Engineer: The target is a polymerase beta nucleotidyltransferase domain-containing protein, or one domain of it, and the binder is a 70-residue minibinder.

Target sequence: MRALRRVDLECREEIYQKIAIYVERLTRVWKPQAVLLFGSFARDDVHEGSDVDIAVIADFREPFLDRIRRLLDLNEGLSLPLEPVGYTPEEFRTMWRVGNRFVREVAAHGRVLHGDLAGVFPGRRLRGRRDDGTA

Starting binder: MSYREAIAELQELVDEIKRAARKAGPRKRRALEDLIREANEQAALYPDPESAAEIWELIREVRRKFERIL

Predicted complex (target, then binder):
Amino acid sequence: MRALRRVDLECREEIYQKIAIYVERLTRVWKPQAVLLFGSFARDDVHEGSDVDIAVIADFREPFLDRIRRLLDLNEGLSLPLEPVGYTPEEFRTMWRVGNRFVREVAAHGRVLHGDLAGVFPGRRLRGRRDDGTA
Amino acid sequence: MSYREAIAELQELVDEIKRAARKAGPRKRRALEDLIREANEQAALYPDPESAAEIWELIREVRRKFERIL
């Protein structure tokens, strides 16, 4: 029986410690380019029943749904309220390019737990584009 | 319902399709394998909690196609 995590400083610290263990486990399996926390935990807006939303960008060989199953299996013994998703770098880049809502939120507000997005978007940075000043 | 419940339901449906594919002849197996691939590709477009409705619609469509192939 998994206990529902309560929001307080000590509970939050325990959750982050378990997240670190989880990230170490998945790193040994896939060697990801990036692992990001998003959603409630990334925004520090954690309530009773909040999920730990994690995006893993790695060279997955299996289909999307099988990735989720494997990512959940790594939660054994940690009892995190985990909501994992896994993408290849190509998938994440493609979704970002076409304006996918999820990828846009993760790129804008995600907290990097491992690696970085630079390897996923080589040489790409968002910057203000100057329109030559013609009105 | 929740996004997690929808994903779990889709995983169960895909597992059922995989079992059917293992027992099917070559032409039917290819169709079922294509359906599995399609389900995974479409699900990947909706990975967040706000997408539960999209995943439930996907489940209905995949199930309908599965029944047609059988």
């Amino acid at each position: 029986m998994r206990a529902l995590r309560r929001v307080d400083l000590e509970c939050r610290e325990e959750i982050y410690q378990k997240i670190a263990i989880y990230v170490e486990r998945l790193t040994r399996v896939w060697k990801p380019q990036a692992v990001l926390l998003f959603g409630s935990f990334a925004r520090d807006d954690v309530h009773e029943g909040s999920d730990v939303d994690i995006a893993v960008i790695a060279d997955f060989r299996e289909p999307f749904l099988d990735r989720i199953r494997r990512l959940l299996d790594l939660n054994e013994g940690l009892s995190l309220p985990l909501e994992p998703v896994g993408y290849t770098p190509e998938e994440f880049r493609t979704m970002w390019r076409v304006g996918n809502r999820f990828v846009r939120e993760v790129a804008a507000h995600g907290r990097v737990l491992h690696g970085d997005l630079a390897g996923v978007f080589p040489g790409r940075r968002l910057r203000g584009r100057r329109d030559d000043g013609t009105a | 319902m929740s996004y997690r419940e929808a994903i779990a339901e889709l995983q169960e449906l895909v597992d059922e399709i995989k079992r059917a594919a293992r027992k099917a002849g070559p032409r039917k197996r290819r169709a079922l394998e294509d359906l599995i691939r399609e389900a995974n590709e479409q699900a990947a477009l909706y990975p967040d909690p706000e997408s539960a409705a999209e995943i439930w619609e996907l489940i209905r469509e995949v199930r309908r196609k599965f029944e047609r192939i059988l």

Where do they meet?

Analyst: Two binder helices lie against the target's Phe64 and Leu65, and a binder loop reaches its Arg101 and Phe102. The complexes are computer models, and every outcome is a prediction drawn from them, not a measurement. Each mutant is compared with the parent sequence, the best design so far.

Engineer: With Val14Glu/Asn40Ile, would the binder hold the target more firmly?

Analyst: No, far less firmly, by prediction. Asn40, in the second helix, hydrogen-bonds to the backbone of target Phe64 and Leu65, which an isoleucine side chain cannot do. Glu14, in the first helix, pairs with target Arg69 but sits near the like-charged Asp66. Either substitution could contribute.

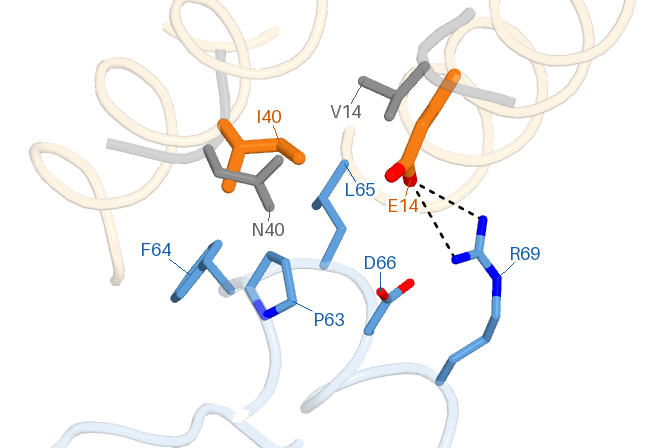
Val14Glu/Asn40Ile, with old side chains gray, new ones orange, and target Pro63 to Asp66 and Arg69 blue. The close-ups each come from a single predicted structure, whose polar contacts are dashed; only those that persist from model to model count as bonds in the text.

Engineer: Is Asn40Ile/Glu50Phe a poorer binder than the parent sequence?

Analyst: Yes, it is predicted to be far poorer. In the loop, Phe50 trades a salt bridge with target Arg101 for packing against Arg101 and Phe102. Ile40 rests on target Pro63, again without the backbone hydrogen bonds.

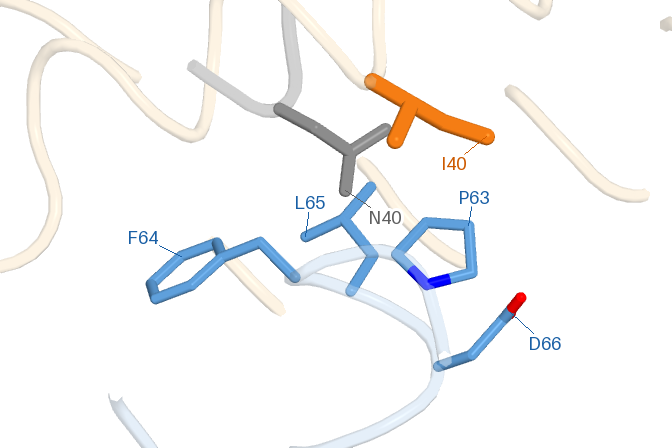
Asn40Ile beside target Pro63 to Asp66.

Engineer: Before I order Val14Trp/Asn40Met, does it hurt binding?

Analyst: Yes, predicted binding suffers badly. Val14 only grazes target Leu65, while methionine lacks Asn40's hydrogen-bonding amide. The mutant cannot be placed reliably, so its contacts are unknown.

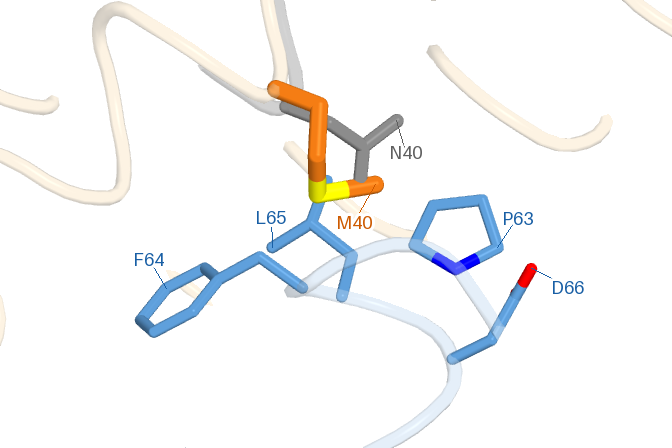
Asn40Met, laid onto the parent's pose, near target Pro63 to Asp66.

Engineer: Does binding survive Arg4His/Asn40Trp intact?

Analyst: No, modelled binding weakens sharply. The mutant gives up both Asn40 and the first-helix arginine that pairs with target Glu83. Where the new rings sit is uncertain.

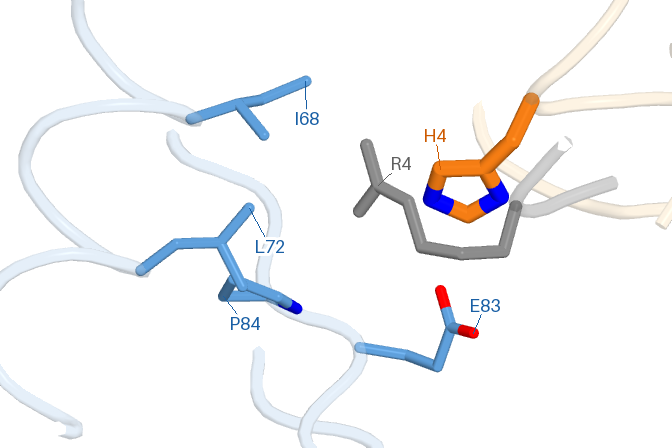
Arg4His with target Ile68, Leu72, Glu83 and Pro84.

Engineer: Would Leu10Tyr/Asn40Arg bind less well?

Analyst: Yes, far less well, in the prediction. Binder Leu10 and Asn40 both touch target Leu65. Larger residues might crowd it, but there is no dependable arrangement to confirm that.

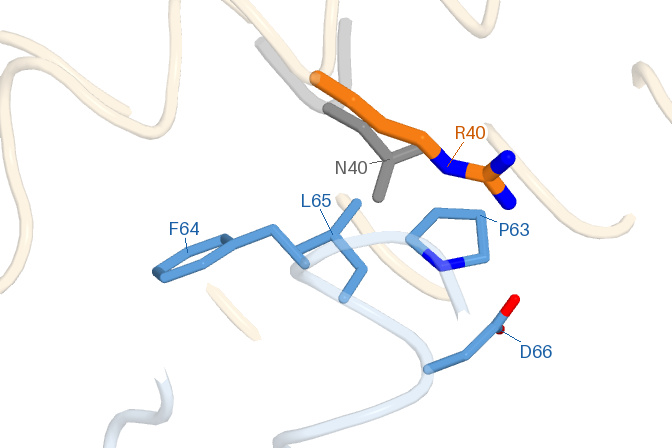
Asn40Arg, overlaid on the parent's pose, near target Pro63 to Asp66.

Engineer: Would Asp15Trp/Ala43Val give a firmer hold?

Analyst: No, a much looser one is expected. Asp15's salt bridge to target Arg69 disappears, and tryptophan finds no lasting partner. Val43 touches target Leu65 as well as Phe64, but branching close to the backbone suits a helix less well than alanine does. The two effects cannot be separated.

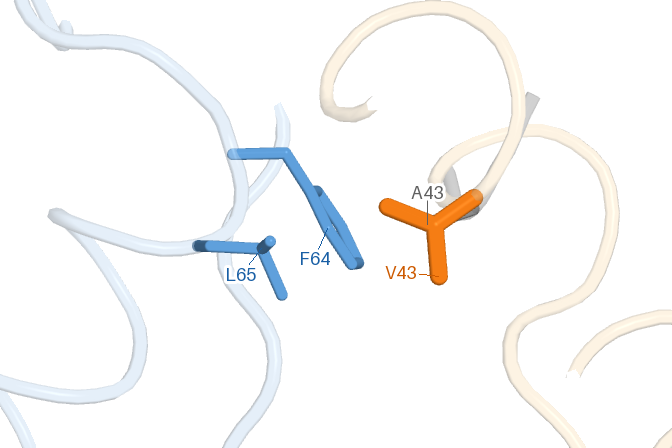
Ala43Val against target Phe64 and Leu65.

Engineer: Is Asn40Tyr/Leu45Trp a poorer binder?

Analyst: Yes, far poorer, as computed. Binder Leu45 only brushes target Met95 and Asn100, so losing Asn40's hydrogen bonds seems the likelier cause, though the mutant's placement is unresolved.

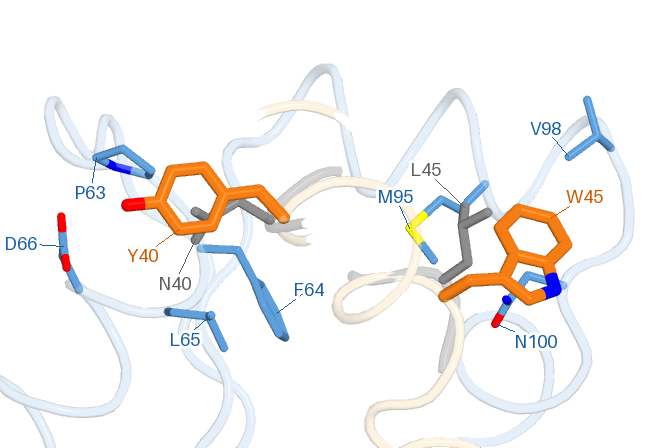
Asn40Tyr/Leu45Trp with target Pro63 to Asp66, Met95, Val98 and Asn100.

Engineer: Before Ala43Arg/Glu50Lys goes on the order sheet, does it hurt?

Analyst: Yes, predicted binding suffers greatly. Ala43's packing on target Phe64 and Glu50's salt bridge to target Arg101 vanish, and neither replacement makes a stable contact. The binder shifts, and its Gln11 and Lys18 lose their polar links. Bulk at 43 and charge reversal at 50 are both plausible causes.

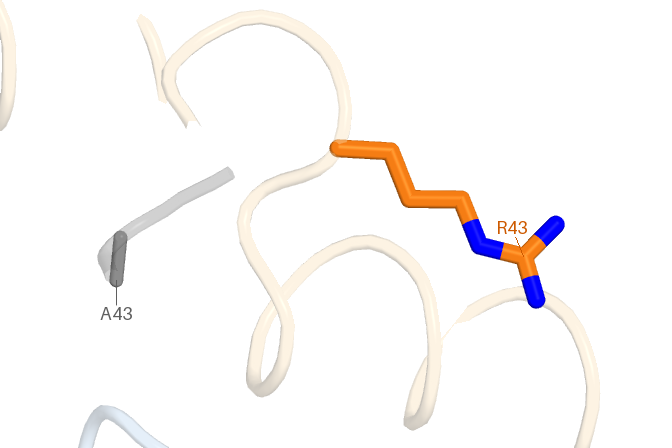
Ala43Arg, with the old binder laid onto the new pose and no target residue close enough to draw.

Engineer: Does binding survive Lys18Asn/Asn40Trp?

Analyst: No, it is predicted to weaken severely. Asparagine lacks the charge that pairs Lys18 with target Asp66, and tryptophan replaces a small amide that fits against the target's backbone. The model is too uncertain to show new contacts.

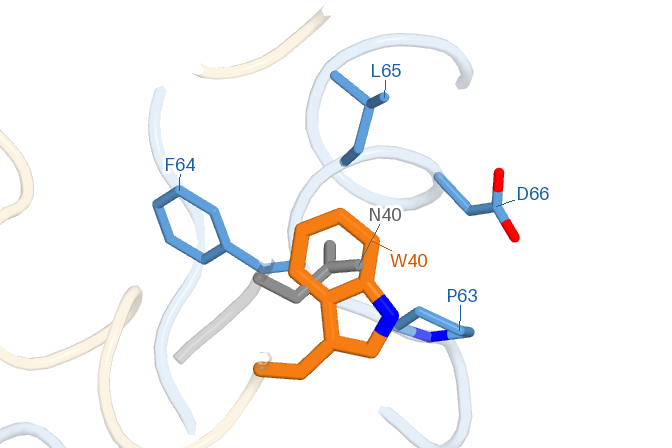
Asn40Trp beside target Pro63 to Asp66.

Engineer: Would Val14Ile/Glu50Pro bind less well?

Analyst: Yes, much less well, by prediction. Ile14 now packs against target Leu65, and Pro50 meets target Phe64 instead of Arg101. The binder moves, and its Pro47 leaves target Tyr87 and Phe102. Proline may be reshaping the loop.

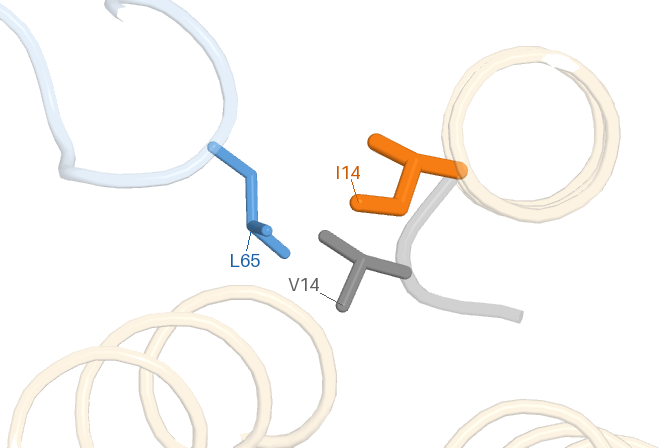
Val14Ile beside target Leu65.

Engineer: With Asp15Phe/Ala44Val, would the hold be firmer?

Analyst: No, the computed hold is weaker. Phe15 forfeits the salt bridge to target Arg69. Val44 touches target Phe64 and Tyr87 but loses Ala44's backbone hydrogen bond to Tyr87. The added hydrophobic surface apparently does not repay those polar losses.

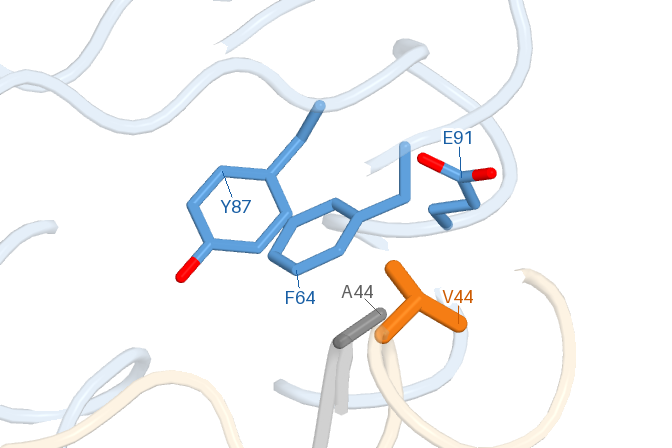
Ala44Val with target Phe64, Tyr87 and Glu91.

Engineer: Is Tyr3His/Gln11Phe a poorer binder?

Analyst: No, it is predicted to be about equivalent, and the parent sequence stays. Phe11 loses glutamine's hydrogen bond to the target's Leu65 backbone but lies against Leu65 and Arg69, perhaps an even trade. His3 gives up only a glancing contact with target Glu83.

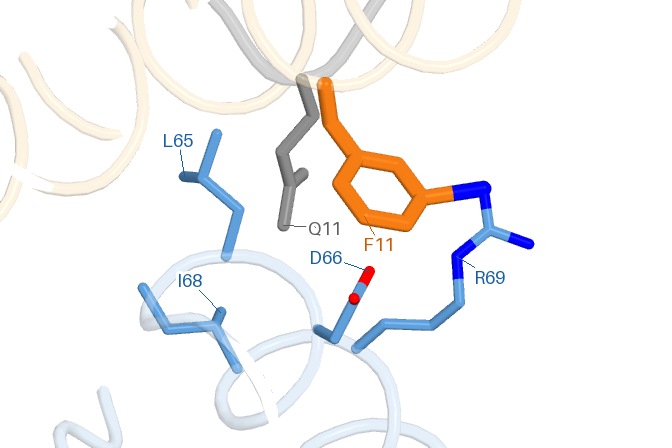
Gln11Phe with target Leu65, Asp66, Ile68 and Arg69.

Engineer: Before I order Lys18Arg/Asn40Trp, does it hurt binding?

Analyst: Yes, modelled binding suffers heavily, and no trustworthy arrangement emerges. Arginine preserves the charge at 18, so suspicion falls again on replacing Asn40.

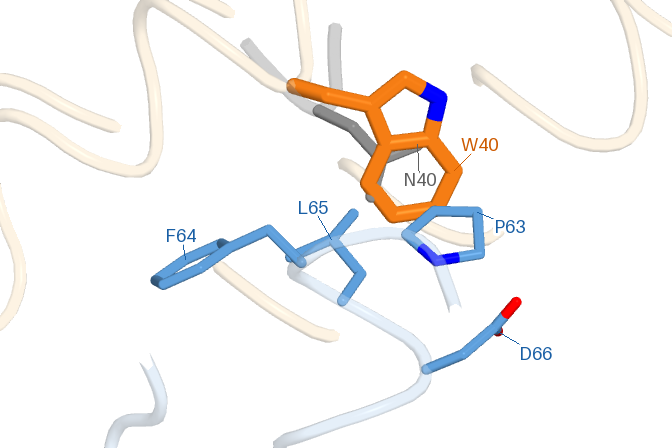
Asn40Trp near target Pro63 to Asp66.

Engineer: Does binding survive Leu10Phe/Ser51Glu intact?

Analyst: Yes, essentially unchanged in the prediction, so neither substitution is kept. Phe10 covers target Leu65 as leucine does. Ser51 has no regular partner, and Glu51 only skims target Arg101, probably too lightly to matter.

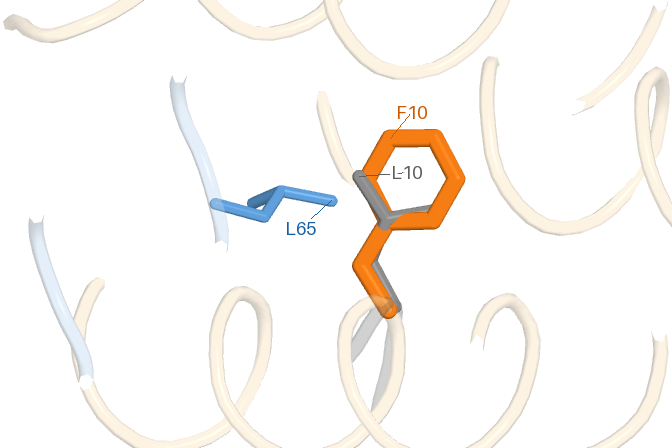
Leu10Phe against target Leu65.

Engineer: Would Lys18Arg/Asp48Leu bind less well?

Analyst: No, it is predicted to bind better, and it becomes the parent sequence. In the loop, Asp48 pairs with target Arg101 and touches Phe102. Leu48 gives up the salt bridge but nestles among target Phe38, Arg101, Phe102 and Glu105, whose rings and side-chain carbons can suit a hydrophobic residue. Arg18 keeps lysine's contacts, pairing with target Asp66 near the like-charged Arg69. Leu48 therefore seems the likelier contributor, though no mutant isolates it.

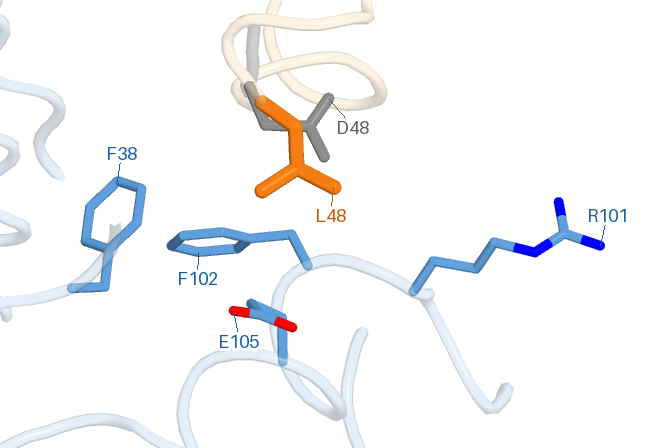
Asp48Leu among target Phe38, Arg101, Phe102 and Glu105.

Engineer: Would adding Ala44Glu/Pro47Arg make the hold firmer?

Analyst: No, a weaker hold is expected. Glu44 loses the backbone hydrogen bond to target Tyr87 and approaches target Glu91, which may repel it. Arg47 retains target Tyr87 and Phe102 but exchanges Val85 for Met95, and the loop may miss proline's rigidity.

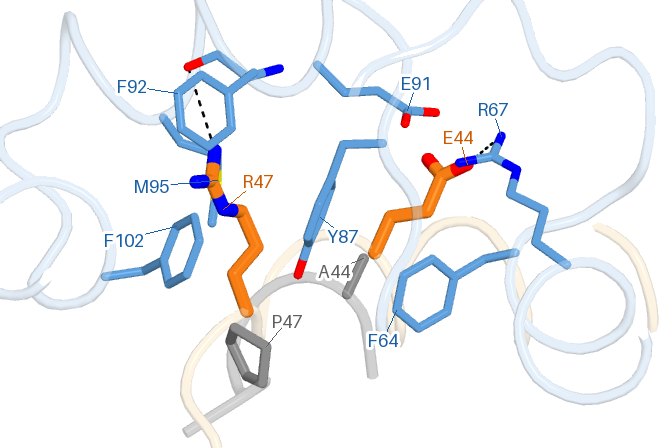
Ala44Glu/Pro47Arg with target residues including Phe64, Tyr87, Glu91, Met95 and Phe102.

Engineer: Is Tyr3Arg/Arg4Lys a poorer binder than the parent sequence?

Analyst: No, it is a better binder by prediction, and both substitutions are kept. In the parent, Tyr3 makes only faint contacts and Arg4 rests against target Glu83. Now Arg3 forms a salt bridge with Glu83, while Lys4 still touches it and pairs with target Asp51. Giving each acid a positive partner may explain the gain.

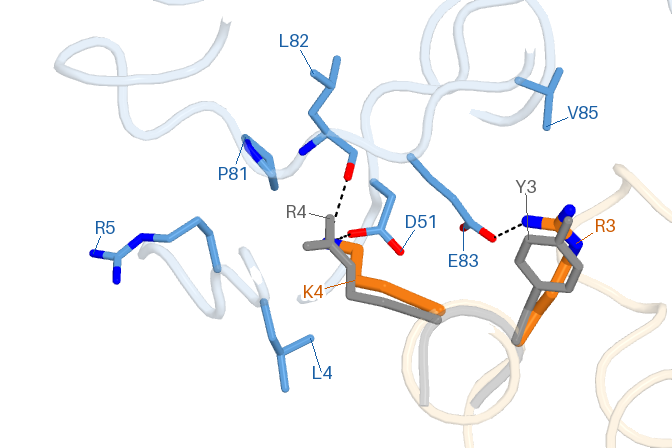
Tyr3Arg/Arg4Lys with target residues including Asp51, Glu83 and Val85.

Engineer: Which design is best overall?

Analyst: The one carrying Tyr3Arg/Arg4Lys/Lys18Arg/Asp48Leu. It is predicted to bind far better than the start, with a confidently modelled interface.

Its sequence: MSRKEAIAELQELVDEIRRAARKAGPRKRRALEDLIREANEQAALYPLPESAAEIWELIREVRRKFERIL

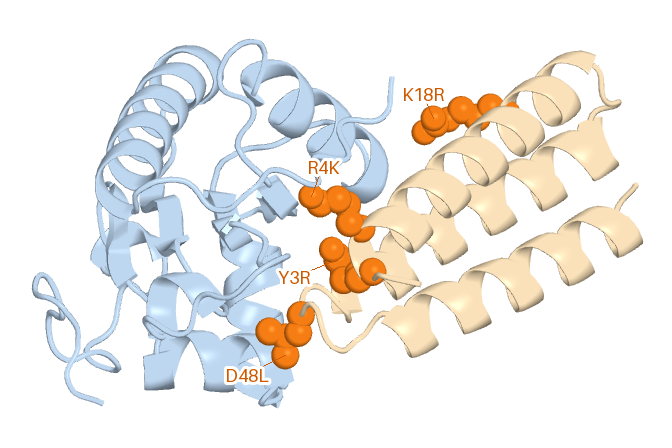
The final complex, with the target pale blue, the binder pale orange, and side chains that differ from the start as orange spheres.

Engineer: What does this target want from a binder?

Analyst: The predictions favor asparagine at binder position 40, hydrogen-bonded to the backbone of target Phe64 and Leu65. Every mutant replacing it fares far worse, although each carries a second substitution. Nearby, they favor small alanines at 43 and 44 against target Phe64, and packing on target Leu65 from Ile7, Leu10 and Gln11, with phenylalanine tolerated at 10 or 11. In the loop, they favor Pro47 and a hydrophobic Leu48 against the target's aromatic residues.

They also favor matched charges: positive at 3, 4 and 18 for target Glu83, Asp51 and Asp66, and negative at 15 for target Arg69. On the evidence of paired substitutions, the changes to avoid are replacing Asn40 or Glu50, enlarging 43 or 44, and putting an aromatic residue at 15.